The starting design is a 124-residue nanobody that sits against a loop-rich face of an FeS cluster biogenesis domain-containing protein from Paenibacillus.

Target: MRVEFDSMAKERLEKALNGQPGYFKLITENEGCATGGIFNILLLSEAGATDKPLDSEAFSFLVDAQQEIYFEQTLRLKGHPTFPSFRLSSDSMLYSDHVIIKDRRENLNKAV

Starting binder: QVQLQESGGGLVQAGGSLRLSCAASGRTSDIAIIGWFRQAPGKEREFVAAIIWRGGSTYDADSVKGRFAISRDNAKNTVYLQMNSLKPEDTAVYYCAAMLKPKSPNSDEVEVYWGQGTQVTVSS

Here is the predicted structure of the unmutated complex.
């Protein structure tokens, strides 16, 4: 499974890292949701035991092994020029047009 | 097309509260994200807060985290920005903006519509 991204997405991923190490985990939150899955990116200090790396040209991207089935082989992440969000798609479908990064690296980013 | 009408701006003392409203009309079924930006004199426009139209998830800028809250009316065509613990540096013109869904998964087109803005002035 692979993720590709445009220049705007690269810029936003770099800004989210803010000069600190991190793993971007692609997730879907289906439980308790009557309208289907919600797609987001967690920014983590470390990979979890069931996380699998995605093939990407830059950054450390992960997916949980049990969620891999929700995604096609090649994913595209595009940055939105106005709102701080991403569009996540494949060649055949749009997963979400409003993916956001949720930073969970509390101890690494606690400078102030 | 989407039309956005802001209201609720005004003059308030530091530490006070205001609630901004943004009424959306037109192609509202095509909205993906709606939210607020602000622009202070001599500064660039900055993101404040947004709500994802479907599902109602919210996110906000670090500068307003814990003080501002975005919400949506049950009528689903109006969003609110509740602004608490206001500071003089929150003084700005506040703009509502809406991003529409892309026409296809591979479309690079992004439609964004803006309101006219509402002035918020926080005095010390």
């Amino acid at each position: 499974m692979r993720v590709e991204f445009d220049s705007m997405a690269k810029e936003r991923l770099e800004k989210a890292l803010n000069g600190q190490p991190g793993y971007f985990k692609l997730i879907t939150e289906n439980e308790g949701c009557a309208t289907g899955g919600i797609f987001n990116i967690l920014l983590l200090s470390e990979a979890g035991a069931t996380d699998k790396p995605l093939d990407s040209e830059a950054f450390s991207f992960l997916v949980d092994a049990q969620q891999e089935i929700y995604f096609e082989q090649t994913l595209r992440l595009k940055g939105h020029p106005t709102f701080p969000s991403f569009r996540l798609s494949s060649d055949s479908m749009l997963y979400s047009d409003h993916v956001i990064i949720k930073d969970r690296r509390e101890n690494l980013n606690k400078a102030v | 097309q989407v039309q956005l009408q802001e209201s609720g701006g005004g003059l308030v003392q530091a530490g006070g509260s205001l609630r901004l409203s943004c009424a959306a009309s037109g192609r509202t079924s095509d909205i993906a994200i709606i939210g607020w930006f602000r622009q202070a004199p001599g500064k660039e426009r900055e993101f404040v807060a947004a709500i994802i139209w479907r599902g109602g998830s919210t996110y906000d800028a670090d500068s307003v985290k814990g003080r501002f809250a975005i919400s949506r009316d049950n009528a689903k065509n109006t969003v609110y920005l509740q602004m608490n613990s206001l500071k003089p540096e929150d003084t700005a013109v506040y703009y509502c903006a809406a991003m529409l869904k892309p026409k296809s998964p591979n479309s690079d087109e992004v439609e964004v519509y803006w309101g006219q803005g509402t002035q918020v002035t926080v005095s010390s």

Numbering is sequential along each chain, not by an antibody scheme. Target Phe83 lies among binder Ile33, Phe37, Phe47, Ala50, Ala97 and Met99. The binder's CDR2 loop meets target Pro84, His98 and Ile100, while CDR3 reaches across to target Lys78 and Arg87. All structures and outcomes here are computed rather than measured, and may not reflect real binding.

So if I introduce p.Asp108Gln in CDR3, does binding go down?

Result: No, predicted binding holds steady. The salt bridge to target Lys78 gives way to glancing contact with Lys78 and Arg87, so that charge pair seems dispensable. The starting design remains the running best.

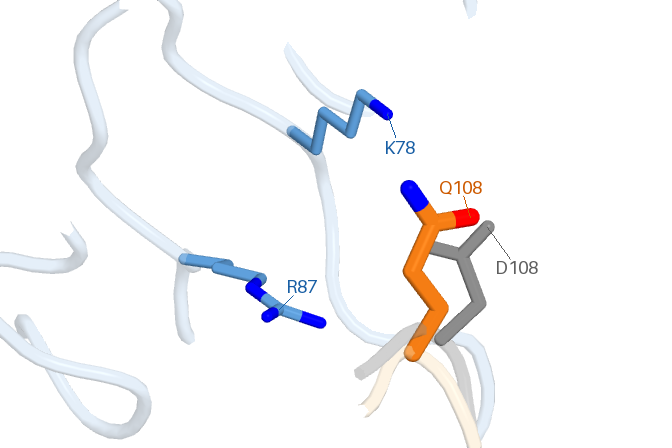
Change p.Asp108Gln near target Lys78 and Arg87, with the old side chain gray, the new one orange and target residues blue. Throughout, dashed lines are the polar contacts of just the one model drawn; the text counts only contacts that most of the models share.

Would you expect p.Met99Asp in CDR3 to loosen this binder's hold?

Result: No, it tightens the modelled hold. Methionine rests against target His80 and Phe83. Aspartate keeps both contacts and adds hydrogen bonds to target His80 and His98, although binder Ala97 loses touch with Phe83. A carboxylate plausibly suits the paired histidines better than a nonpolar chain. Asp99 is carried forward.

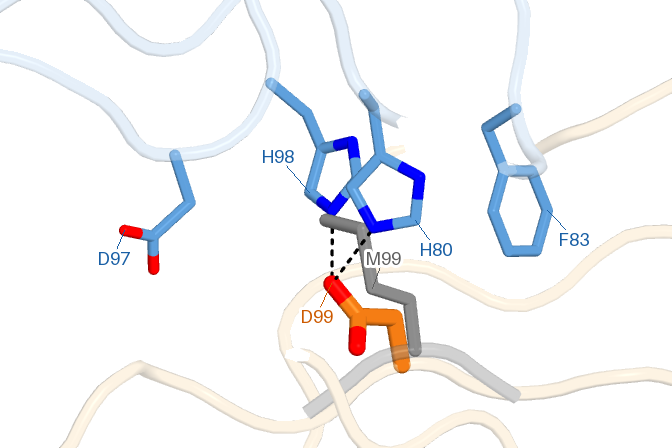
Change p.Met99Asp with target His80, Phe83, Asp97 and His98.

If p.Val110Ser were made in CDR3, would binding suffer?

Result: No, it is predicted to hold steady. The side chain trades target Pro81 for His80. Binder Pro105 gains a backbone hydrogen bond to target Arg87, and binder Val112 meets target Phe83, without net benefit. Val110 stays.

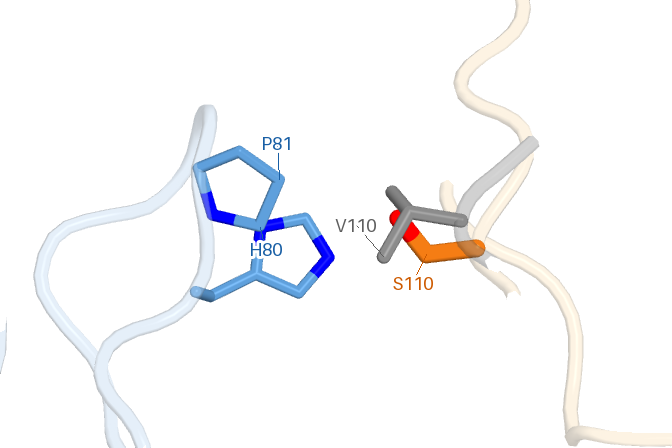
Change p.Val110Ser beside target His80 and Pro81.

Hypothetically, would p.Lys101Pro in CDR3 make binding worse or better?

Result: Better, by prediction. Lysine only grazes target Asp97, whereas proline settles against it. Binder Pro105 also meets target Ser92, and binder Glu109 gains a backbone hydrogen bond to target Arg87. Proline may hold the loop in a useful shape, and it joins Asp99 in the running best.

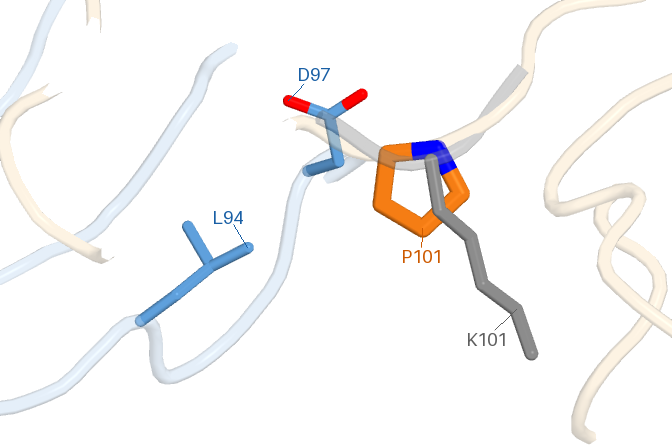
Change p.Lys101Pro beside target Leu94 and Asp97.

Is this binder worse than the running best after p.Tyr59Lys in CDR2?

Result: Yes, it is predicted to bind worse. Tyrosine lies against target Pro84 and Ile100, while lysine keeps only Ile100. Binder Pro105 also leaves target Ser92. A broad ring probably covers this nonpolar patch better, and Tyr59 stays.

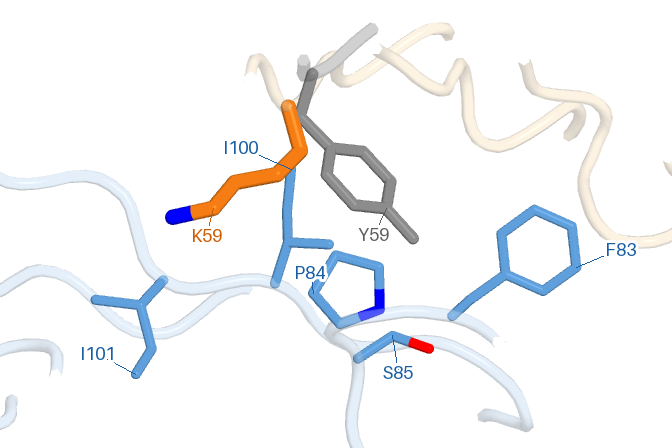
Change p.Tyr59Lys with target Phe83, Pro84 and Ile100.

So if I introduce p.Arg54Met in CDR2, does binding go down?

Result: No, computed binding holds steady. Arginine touches target Gly36 and hydrogen-bonds to its backbone, while methionine merely brushes target Gly37 and Ile38. That bond appears to matter little. The mutant is not kept.

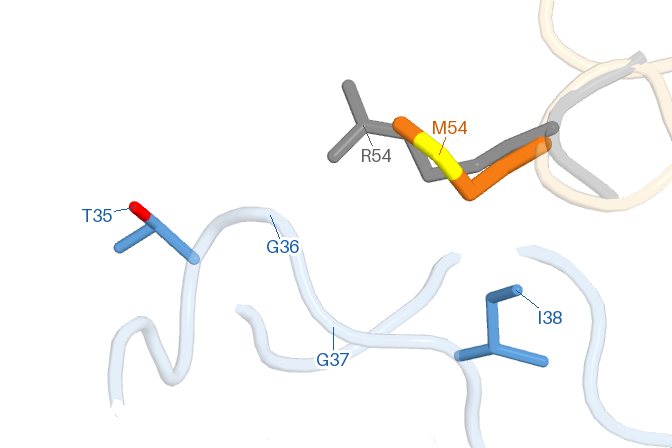
Change p.Arg54Met near target Gly36, Gly37 and Ile38.

Would you expect p.Asp99Lys to loosen the hold?

Result: Yes, the predicted hold loosens greatly. Lysine turns a like-charge pairing with target Asp97 into a salt bridge, but gives up the hydrogen bonds to both target histidines. The contacts that arrived with binder Pro101 also disappear. The histidine bonds seem worth more than the charge pair, and Asp99 stays.

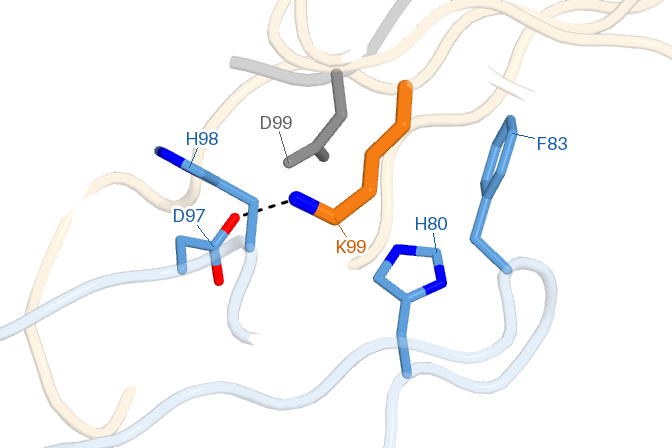
Change p.Asp99Lys with target His80, Phe83, Asp97 and His98.

If p.Asn106Phe were made in CDR3, would binding suffer?

Result: Yes, modelled binding suffers. Phenylalanine spreads over target Asp91, Ser92 and Met93, but cannot make asparagine's hydrogen bond to the Asp91 backbone. Binder Pro101, Pro102 and Pro105 each lose a contact, suggesting that the ring displaces the loop. Asn106 stays.

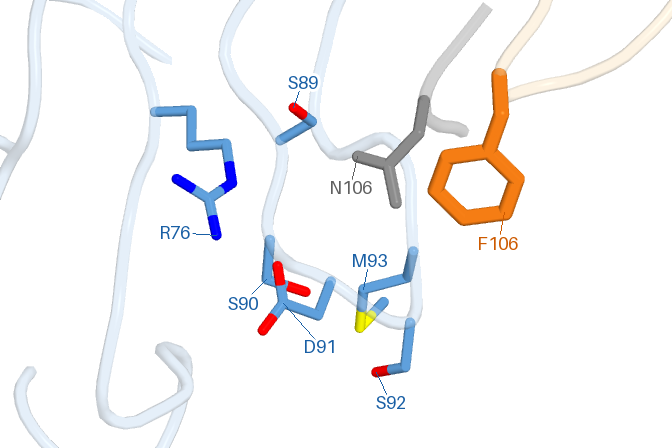
Change p.Asn106Phe near target Asp91, Ser92 and Met93.

Hypothetically, would p.Pro102Leu in CDR3 make binding worse or better?

Result: Worse, by prediction. Proline fits against target Arg87 and Leu94, which leucine hardly reaches, and binder Glu109 loses its backbone bond to Arg87. Nonpolar character alone seems insufficient here, and Pro102 stays.

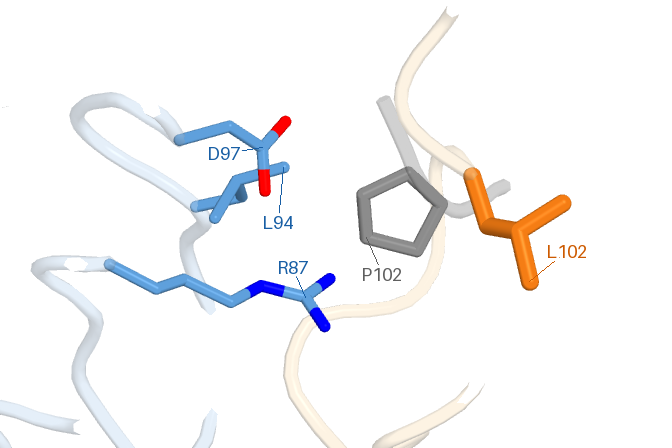
Change p.Pro102Leu with target Arg87, Leu94 and Asp97.

Is this binder worse than the running best after p.Asp99His?

Result: Yes, it is predicted to bind far worse. Histidine hydrogen-bonds to target His80 and Asp97 but loses His98, while binder Pro101 and Pro105 shed contacts. A bond to target Asp97 apparently cannot replace one to His98. The mutant is set aside.

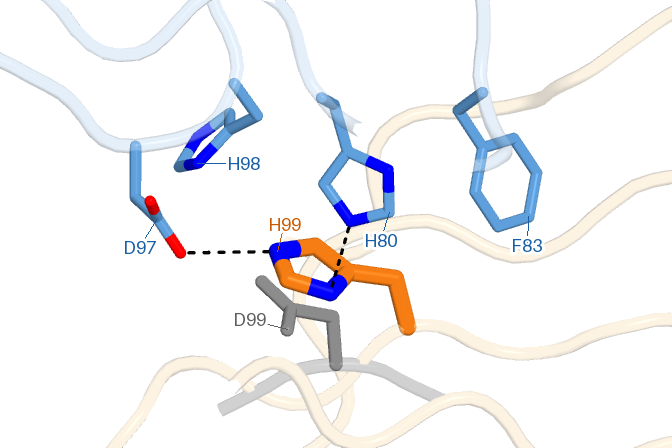
Change p.Asp99His with target His80, Phe83, Asp97 and His98.

So if I introduce p.Ile34Phe in CDR1 together with p.Ser107Ala in CDR3, does binding go down?

Result: Yes, predicted binding drops. Binder position 34 still only skims target Phe83, and position 107 keeps its backbone bond to target Arg87. The contacts do not explain the drop, and neither change can be singled out. Both are discarded.

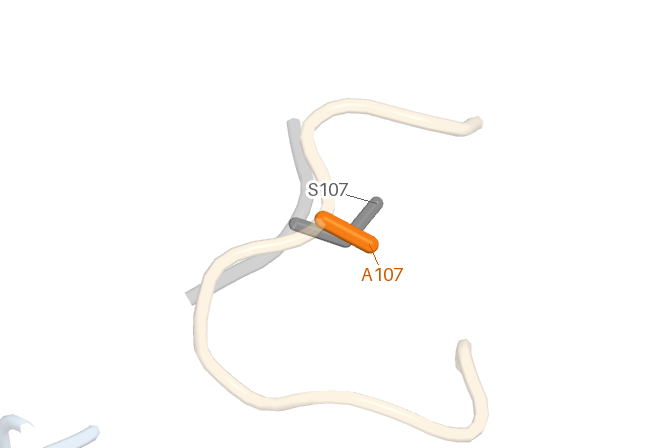
Change p.Ser107Ala, with no target residue close enough to draw.

Would you expect p.Pro102Arg to loosen the hold?

Result: Yes, the computed hold loosens. Arginine loses target Leu94 and only grazes Arg87 and Asp97, and the backbone bond from binder Glu109 goes again. Two very different replacements fare alike, which suggests that proline's compact, rigid shape matters. It stays.

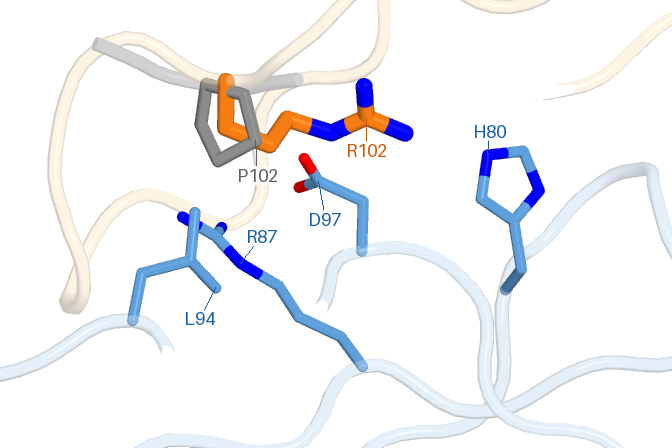
Change p.Pro102Arg with target His80, Arg87, Leu94 and Asp97.

If p.Val110Pro were made, would binding suffer?

Result: Yes, it is expected to suffer. Proline keeps valine's contact with target Pro81 and adds His80, but binder Pro101, Pro105 and Glu109 all lose interactions. Since serine is tolerated here, backbone restriction is a likely cause. Val110 stays.

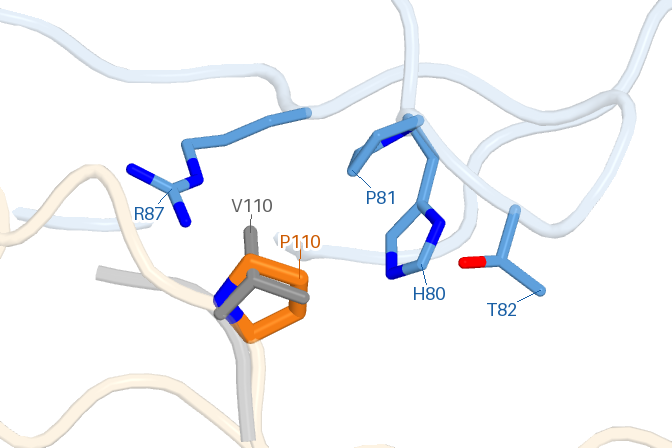
Change p.Val110Pro near target His80, Pro81, Thr82 and Arg87.

Hypothetically, would p.Asp99Asn make binding worse or better?

Result: Far worse, by prediction. Asparagine is nearly aspartate's size, but its neutral amide bonds to target His80 and Asp97 and lets go of His98. This points to the carboxylate, which can accept hydrogen bonds from both histidines, as the feature that counts. Asp99 stays.

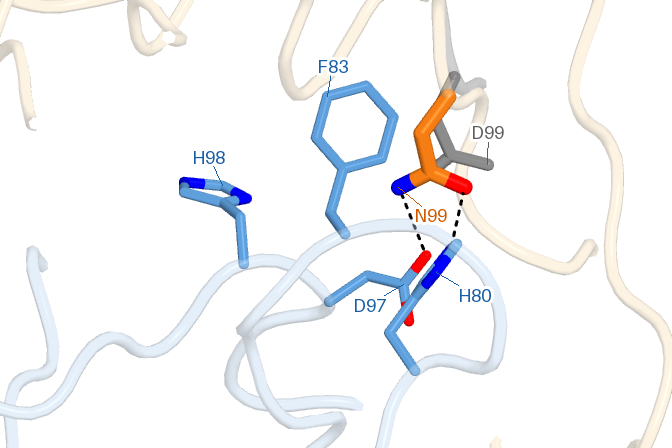
Change p.Asp99Asn with target His80, Phe83, Asp97 and His98.

Is this binder worse than the running best after p.Arg54Gln?

Result: No, it is predicted to bind about the same. Like methionine, glutamine gives up target Gly36 and only skims Gly37 and Ile38, again suggesting a tolerant position. The running best keeps Arg54.

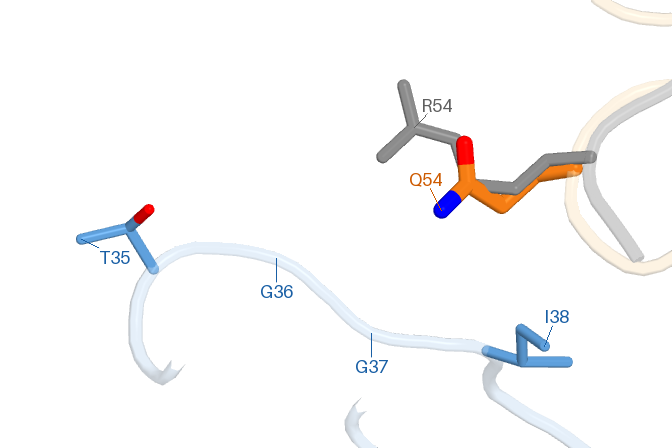
Change p.Arg54Gln near target Gly36, Gly37 and Ile38.

So if I introduce p.Ile33Ala in CDR1 together with p.Ile52His in CDR2, does binding go down?

Result: No, predicted binding goes up. Both positions keep touching target His98, while alanine releases target Phe83 and histidine trades target Ile100 for Ile38. New hydrogen bonds join binder Tyr59 to target His98 and binder Asn106 to target Arg76, and binder Pro105 meets target Asp91. The smaller alanine may make room for the histidine, but neither change can take the credit alone. Both are carried forward.

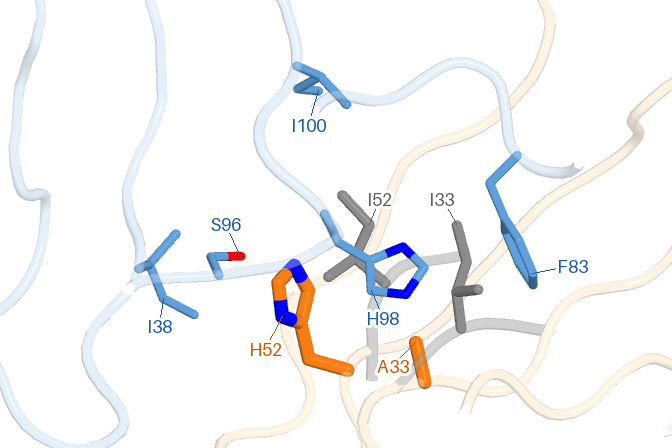
Changes p.Ile33Ala and p.Ile52His with target Ile38, Phe83, His98 and Ile100.

Would you expect p.Ala50Phe in CDR2 to loosen the hold?

Result: Yes, the modelled hold loosens. Alanine touches only target Phe83, while phenylalanine also reaches His98 and Ile100. However, binder Tyr59 loses its bond to target His98, and binder Pro105 and Asn106 each lose an interaction. The ring probably crowds the site, and Ala50 stays.

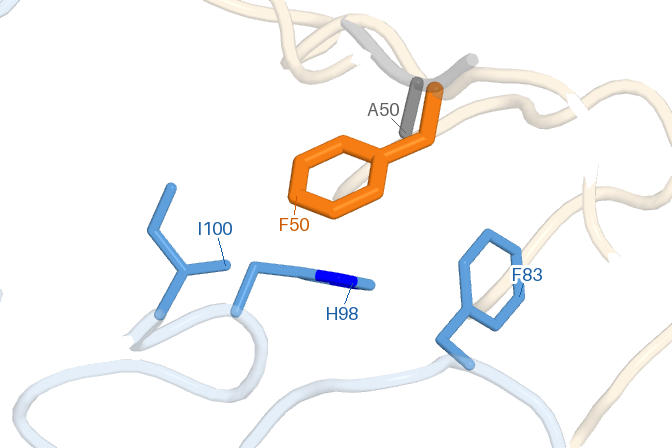
Change p.Ala50Phe with target Phe83, His98 and Ile100.

If p.Asp108Ser were made, would binding suffer?

Result: No, it is predicted to hold steady. A hydrogen bond replaces the salt bridge to target Lys78. As with glutamine, losing the charge seems to cost little, but nothing is gained and Asp108 stays.

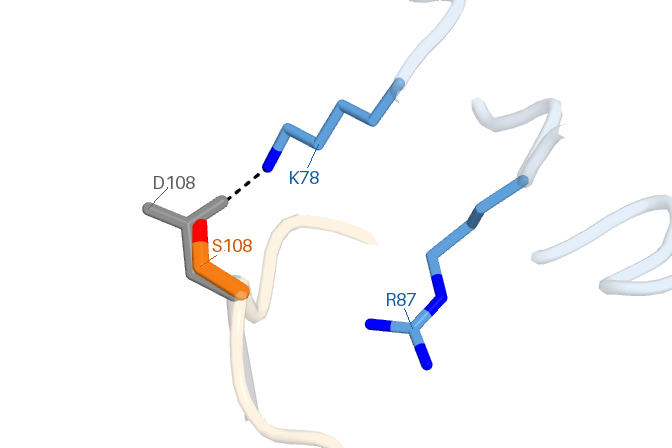
Change p.Asp108Ser near target Lys78 and Arg87.

The best design overall carries p.Ile33Ala, p.Ile52His, p.Met99Asp and p.Lys101Pro. It is predicted to bind far better than the start, and its interface is modelled with confidence.

Final binder: QVQLQESGGGLVQAGGSLRLSCAASGRTSDIAAIGWFRQAPGKEREFVAAIHWRGGSTYDADSVKGRFAISRDNAKNTVYLQMNSLKPEDTAVYYCAADLPPKSPNSDEVEVYWGQGTQVTVSS

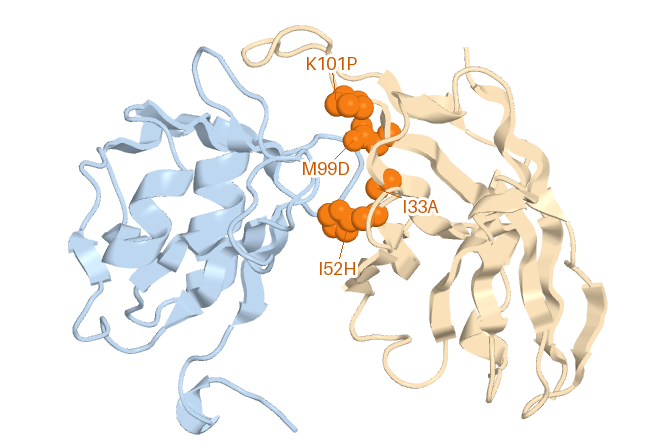
The whole final complex, with the target pale blue, the binder pale orange and side chains that differ from the start as orange spheres.

What, then, does this target want from a binder? Above all, the predictions favor aspartate at binder position 99, bridging target His80 and His98. The nearby target stretch from Thr82 to Pro84 rests on aromatic binder residues Phe37, Phe47, Tyr59 and Trp114, with small Ala50 preferred over a further ring. Binder Ala33 and His52 are favored as a pair. In CDR3, the predictions prefer prolines at 101 and 102 beside target Leu94, and a hydrogen-bonding asparagine at 106, with the loop's backbone engaging target Arg87.

Binder positions 54 and 108 tolerate the neutral replacements tried. The predictions argue against giving up the carboxylate at 99, placing bulky rings at 50 or 106, putting lysine at 59, replacing the proline at 102, or adding one at 110.